The target was a DUF2787 family protein from Psychromonas.

Target sequence: MNIKLNKSSLNVSSKLLKQLNKQIELNGVTDEDSEITINFRDLSYSAKEGGYHPVEISMRKDLFTSNWDLLYITDFAFYGLHYPELCMEFDFNFELKAFFMINCGSRSLSDSEVKGFYKLWQTSFISSLESDVFDEIEVSSY

Starting nanobody (VHH), numbered sequentially along the chain: DVQLQESGGGLVQAGGSLRLSCAASGSVDSFKLMGWWRQAPGKEREFVARIFRNGDTKLADSVKGRFTISIDSAENTLALQMNRLKPEDTAVYYCFAFRSEVYWGQGTQVTVSS

Computed backbone of the complex, before any changes:
């Protein structure tokens, strides 16, 4: 199964959608599912050695249009000196139409600086996907 | 680069069992996920099952409770145990594996007679 996304506050690349649809198909997602979450992990990423930050992307079926809506795109990073923990670093929240970054207040997804950051992030994330940097990709569907 | 070879297909009566195997040219533990699709004559390909490297599985609703997917690290194979087979299970079964790209086997025929 391949999904189409409804338009959102941010311009989602066709390359990104193609990568998401590859995972949706390989994991046997069907039109009976209403929610999809894809988690991308570099298992070598650690607070000490660095690496590629985990990314989670969640989507929900729009029952009216049969297209899908992005719910969020979240990046995670290790924080803490003595006992580093993996925490949300930033979040593009499409449901709330807000951008959140750790240690900062929320901003609108309509903000030009947020849109600029999304574009740079998306280009970088697509490059990471094309370079196969994530060695674990988990798909959950409900 | 990666070669997948299915075996264990054949002709079986309804209610019977078959075990499909998929041999990989590299280690089965090197893949992010492996699984099975099938295609019946005149129909589109259908998802059957997949298994993650960590052992988590998903099966299609049509085969839940009858089929089991597993990895045999000792034999370096992916397996599909098919029990209580029905004529509707008649298809060519394809093994797949994903790492950076998707790799497919040539397929093995399963025929379930009524």
């Amino acid at each position: 199964m391949n999904i189409k996304l409804n338009k959102s506050s941010l311009n989602v690349s066709s390359k990104l959608l193609k990568q998401l649809n590859k995972q949706i198909e390989l994991n046997g997602v069907t039109d009976e599912d209403s929610e999809i979450t894809i988690n991308f992990r570099d298992l070598s990423y650690s607070a000490k050695e660095g690496g590629y930050h985990p990314v989670e992307i969640s989507m929900r079926k729009d029952l009216f249009t049969s297209n899908w809506d992005l719910l969020y795109i979240t990046d995670f990073a290790f924080y803490g000196l003595h006992y580093p923990e993996l925490c949300m670093e930033f979040d593009f929240n499409f449901e709330l139409k807000a951008f959140f970054m750790i240690n900062c207040g929320s901003r609108s997804l309509s903000d030009s600086e947020v849109k600029g950051f999304y574009k740079l992030w998306q280009t970088s994330f697509i490059s990471s996907l094309e370079s196969d940097v994530f060695d674990e990709i988990e798909v959950s569907s409900y | 680069d990666v070669q997948l070879q299915e075996s264990g297909g054949g002709l079986v009566q309804a209610g019977g069992s078959l075990r499909l195997s998929c041999a990989a040219s590299g280690s089965v533990d090197s893949f992010k996920l492996m699984g099975w699709w099938r295609q019946a004559p005149g129909k589109e390909r259908e998802f059957v099952a997949r298994i993650f490297r960590n052992g988590d599985t998903k099966l299609a609703d049509s085969v839940k409770g009858r089929f089991t997917i597993s990895i045999d690290s000792a034999e370096n194979t992916l397996a599909l145990q098919m029990n209580r087979l029905k004529p509707e299970d008649t298809a060519v079964y394809y093994c797949f594996a994903f790492r950076s790209e998707v790799y497919w086997g040539q397929g093995t025929q399963v025929t379930v007679s009524s």

All structures and outcomes here came from computation, and none was measured in an experiment.

The first variant carried R99K in the binder's CDR3, where Arg99 only grazed target Asp132. The prediction for R99K was probably a neutral change, so the starting design remained the incumbent. Lys99 was just as marginal to Asp132, which suggested that swapping one positive side chain for another mattered little at this fringe position.

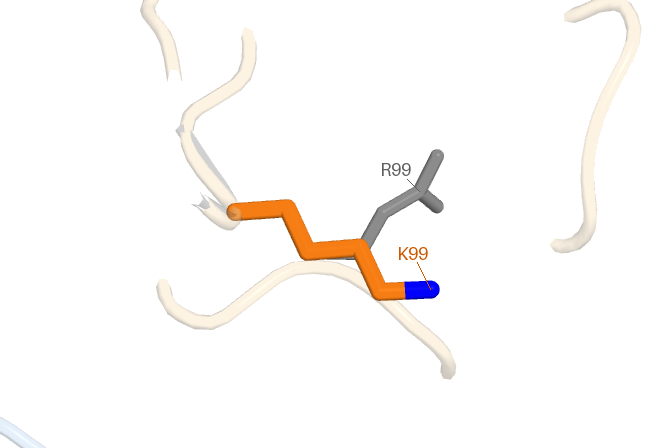
R99K, with no target residue near enough to draw; close-ups show the old side chain in gray, the new one in orange and any target residues in blue. Here and below, any dashes link polar atoms that lie close in one sampled model; the discussion ignores those that don't recur across predictions.

F98Y added a hydroxyl to CDR3 Phe98, which lay against Lys22 and Leu26 on a target helix. Predicted engagement of the target intensified, and this variant became the incumbent. Tyr98 kept that packing and also hydrogen-bonded to target Gln23, so the likely benefit was a new polar contact made without giving up the ring.

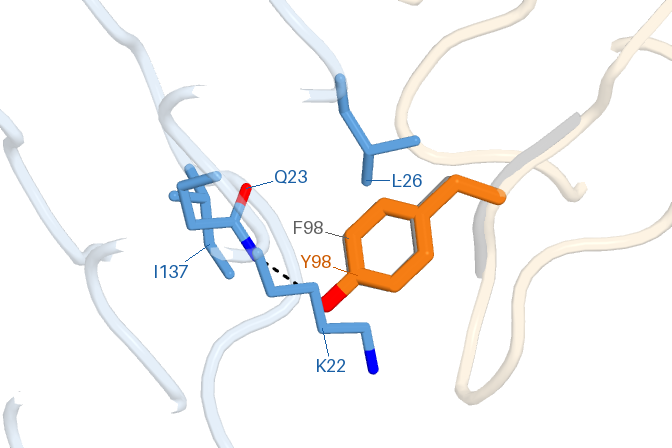
F98Y beside target Lys22, Gln23, Leu26 and Ile137.

K58S shortened CDR2 Lys58, which hydrogen-bonded to target Ser141 and to the backbone of target Asn27 and Gly28. Predicted binding trailed far behind the incumbent's, and Lys58 stayed. The variant could not be placed reliably on the target, so its contacts were unknown. Serine was presumably too short to bridge these parts of the target as the lysine had.

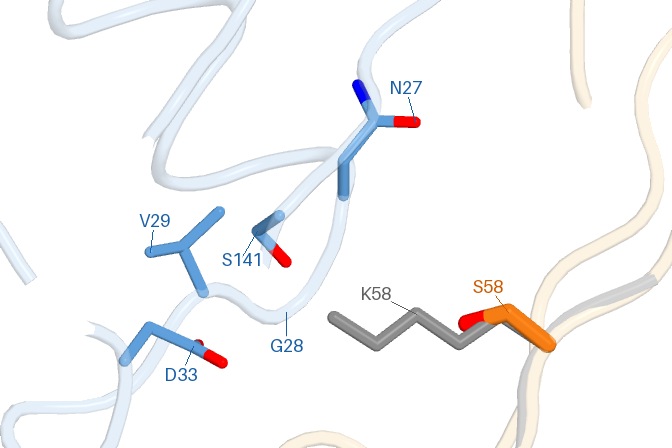
K58S overlaid on the incumbent's pose, with target Asn27, Gly28, Val29, Asp33 and Ser141.

F96L replaced CDR3 Phe96, whose ring rested on target Leu26. The resulting interface was predicted to bind better, and the mutation was carried forward with F98Y. Leu96 still met Leu26, and the binder's Leu33 in CDR1 now did too. The smaller side chain may have let the surrounding hydrophobic residues close more snugly around the target leucine.

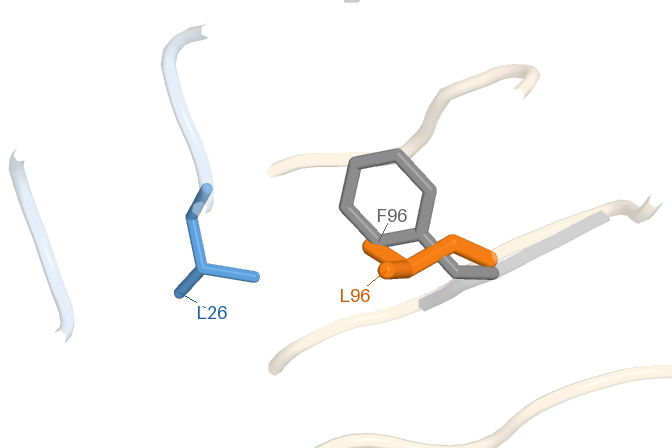
F96L next to target Leu26.

F52Y altered CDR2 Phe52, which in the incumbent sat against target Asn27 and Glu138. Tyrosine here was computed to favor binding and joined the incumbent. Tyr52 stayed against Glu138 while hydrogen-bonding to Asn27 and the backbone of target Val139, and binder Asn54 gained a hydrogen bond to target Glu136. A hydroxyl can both donate and accept hydrogen bonds, which probably suited this spot between the target's helix and strand.

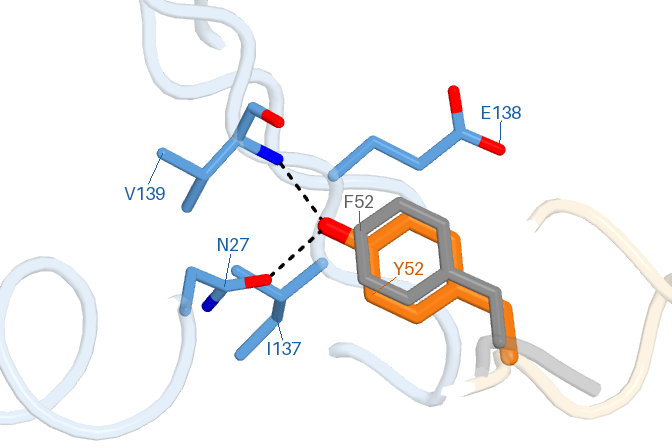
F52Y among target Asn27, Ile137, Glu138 and Val139.

Y52D put a short acidic side chain in place of that tyrosine, which touched target Asn27, Glu138 and Val139. The modelling marked Y52D as probably a worse binder, and it was dropped. Asp52 found no lasting partner on the target. Binder Lys32, Arg50 and Lys58 picked up some packing, but hydrogen bonds were lost from Lys58 to the target's Asn27 backbone and from the binder's Ser100 backbone to target Lys22. Aspartate likely lacked the reach, and its charge may have been unwelcome near Glu138.

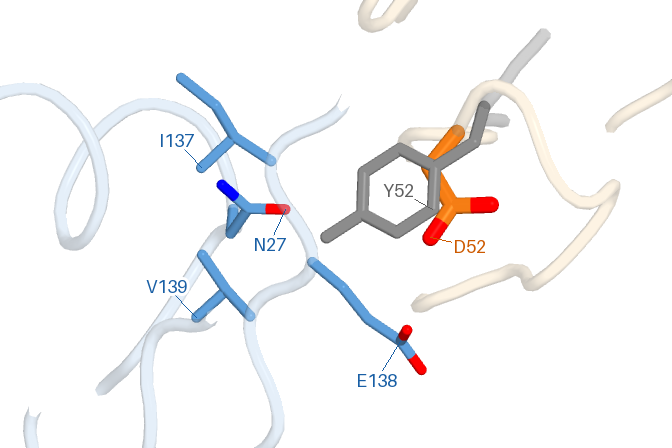
Y52D with target Asn27, Ile137, Glu138 and Val139.

Y52R exchanged the same tyrosine, with its links to the target's helix and strand, for a long positive side chain. Modelled engagement waned, so Tyr52 remained. Arg52 reproduced the contacts with target Asn27, Glu138 and Val139, but binder Asn54 lost its hydrogen bonds to target Glu136 and Glu138, and framework Trp37 shifted from target Glu25 to Leu26. Arginine seemed to satisfy its own partners at its neighbor's expense.

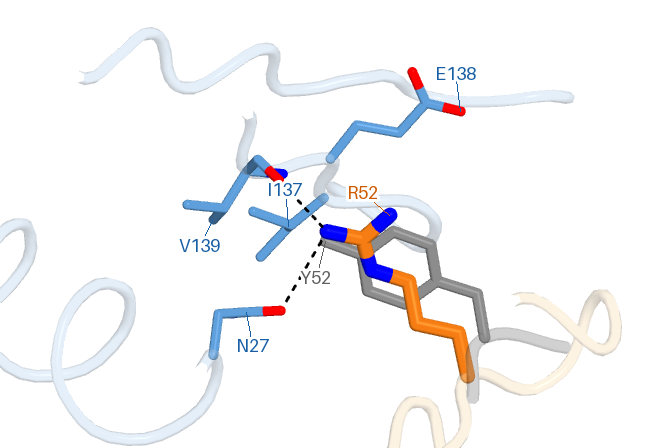
Y52R with target Asn27, Ile137, Glu138 and Val139.

R50Q changed CDR2 Arg50, which hydrogen-bonded to target Asn27. Computed binding fell far short of the incumbent's, and the arginine was kept. No dependable model of the complex emerged. Glutamine can form hydrogen bonds too, so the missing ingredient may have been arginine's length or positive charge.

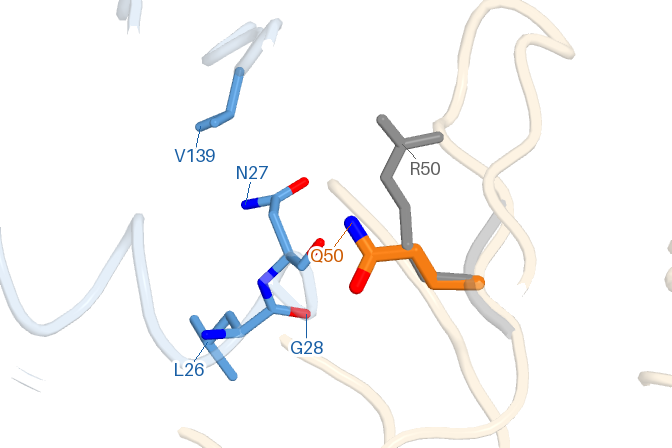
R50Q superimposed on the incumbent's pose, with target Leu26, Asn27, Gly28 and Val139.

K32N replaced CDR1 Lys32, which formed a salt bridge with target Asp132, hydrogen-bonded to the target's Phe134 backbone and leaned on its Asp135. This interface was expected to bind much worse, and the incumbent stood. Asn32 only brushed target Asp135, Glu136 and Ile137. A short, neutral amide apparently could not stand in for a long, positive side chain at this acidic stretch.

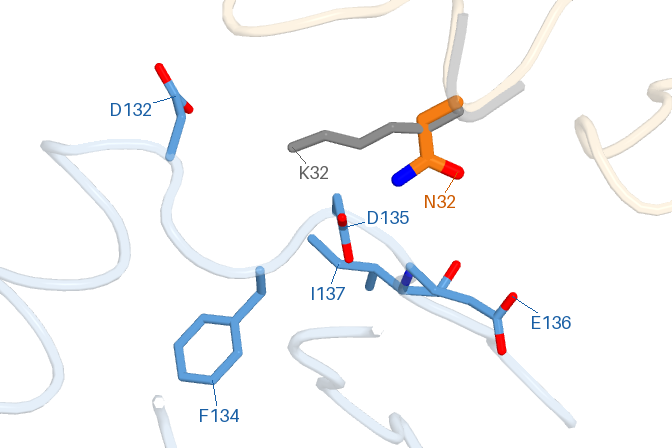
K32N near target Asp132, Phe134, Asp135, Glu136 and Ile137.

Y98R returned to CDR3 Tyr98, which packed against target Lys22 and Leu26 and hydrogen-bonded to Gln23. Arginine here was predicted to strongly disfavor binding and was not adopted. The variant's placement on the target was too uncertain to read contacts from. Losing the ring on Leu26 while bringing a positive charge toward Lys22 was a plausible cause.

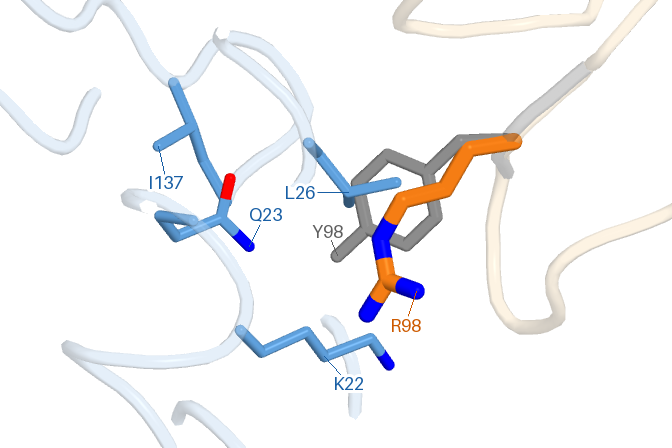
Y98R overlaid on the incumbent's pose, with target Lys22, Gln23, Leu26 and Ile137.

V102F enlarged CDR3 Val102, another residue in contact with target Leu26. The computed verdict on V102F was probably a much worse binder, so valine stayed. Phe102 packed against target Lys22 as well as Leu26, while binder Asn54 lost its hydrogen bond to target Glu136. These contacts did not explain so large a drop, though the bulky ring may have strained the fit.

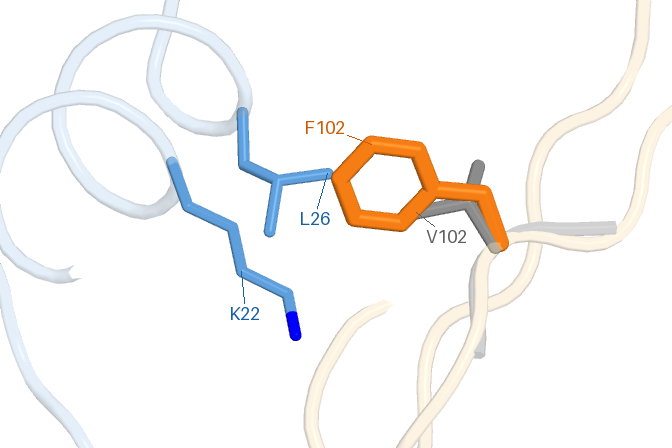
V102F beside target Lys22 and Leu26.

Y98Q substituted a neutral amide for binder Tyr98, the partner of target Lys22, Gln23 and Leu26. Predicted engagement weakened, and the incumbent was retained. Gln98 kept only the packing on Leu26, and the binder's Ser100 backbone lost its hydrogen bond to Lys22. Together with the phenylalanine and arginine results, this suggested that polarity helped here when an aromatic ring held it in place.

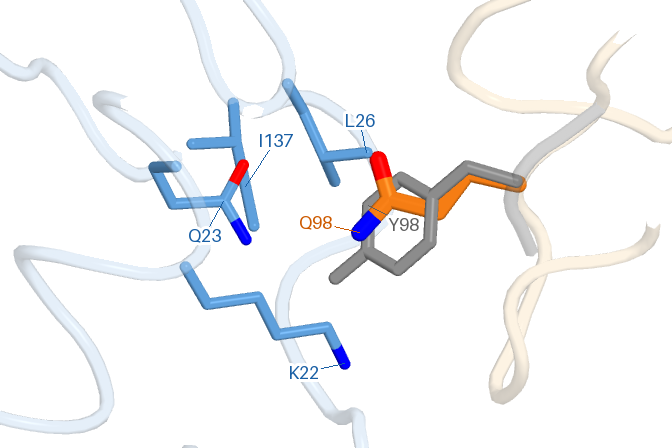
Y98Q with target Lys22, Gln23, Leu26 and Ile137.

S100A removed the hydroxyl from CDR3 Ser100, which lay against target Asp132 and hydrogen-bonded through its own backbone to target Lys22. Predicted binding resembled that of the incumbent, which stayed as it was. Ala100 still touched Asp132, although the backbone hydrogen bond was gone. Neither that bond nor the hydroxyl seemed to contribute much.

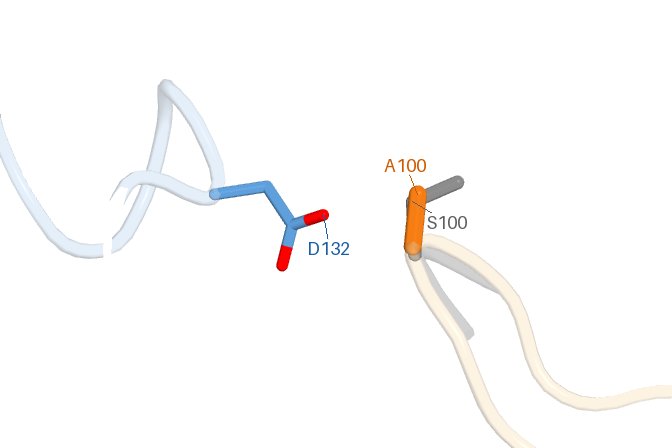
S100A next to target Asp132.

Y52S kept a hydroxyl but removed the ring of binder Tyr52, which reached target Asn27, Glu138 and Val139. The modelled interface bound worse, and the mutation was set aside. Ser52 scarcely reached Asn27, and binder Asn54 lost its hydrogen bond to target Glu136. Binder Asp56 no longer sat close to the like-charged target Glu138, but any relief was evidently insufficient. The hydroxyl probably needed the ring to carry it to its partners.

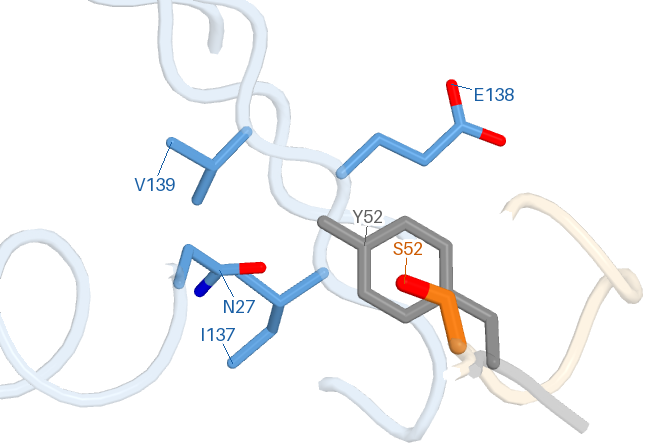
Y52S with target Asn27, Ile137, Glu138 and Val139.

V102T swapped binder Val102, which rested on target Leu26, for a polar residue of similar shape. The mutation had a neutral predicted influence on binding and was not carried forward. Thr102 made only glancing contact with Leu26. Set beside V102F, this implied that small size mattered more here than close hydrophobic packing.

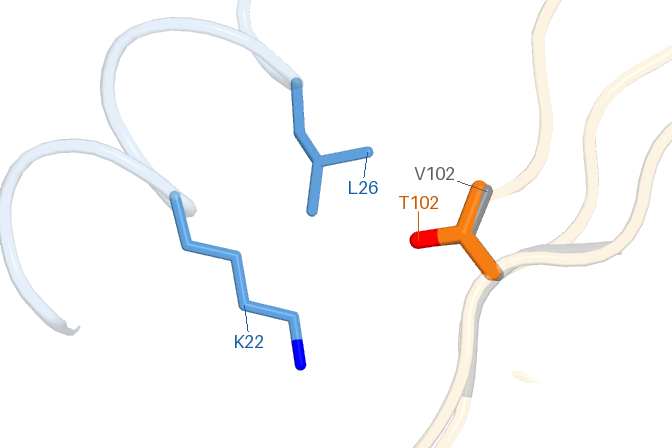
V102T beside target Lys22 and Leu26.

The best design overall was F52Y/F96L/F98Y, which had a confidently modelled interface and was predicted to bind far better than the starting nanobody.

Final sequence: DVQLQESGGGLVQAGGSLRLSCAASGSVDSFKLMGWWRQAPGKEREFVARIYRNGDTKLADSVKGRFTISIDSAENTLALQMNRLKPEDTAVYYCLAYRSEVYWGQGTQVTVSS

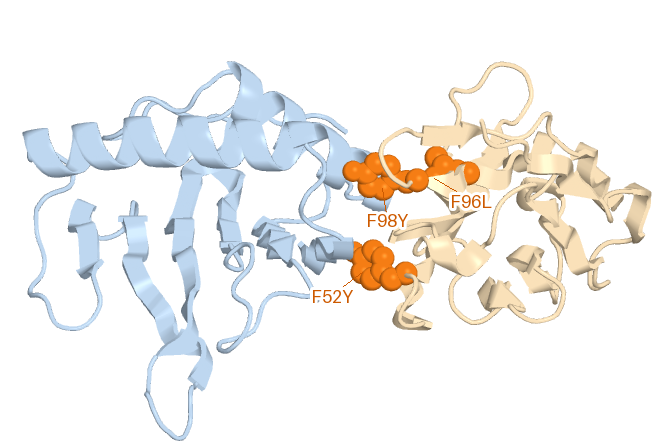
The whole final complex, with the target in pale blue, the binder in pale orange and the F52Y/F96L/F98Y side chains as orange spheres.

Taken together, the predictions favored a binder that surrounded target Leu26 with well-fitted hydrophobic side chains and made polar contacts around that patch. On the binder, this meant leucine over phenylalanine at 96, tyrosine at 98 to pack on the helix and reach target Gln23, and tyrosine at 52 to link target Asn27 to the strand at Val139. They also favored keeping the binder's long, positive side chains: Lys32 for the target's Asp132 region, Arg50 for its Asn27, and Lys58 for its Ser141 and the backbone of Asn27 and Gly28.

Binder positions 99, 100 and 102 tolerated conservative swaps without predicted gain. The changes to avoid were shorter, neutral residues at 32, 50 or 58, loss of the aromatic ring at 52 or 98, and a bulky ring at 102.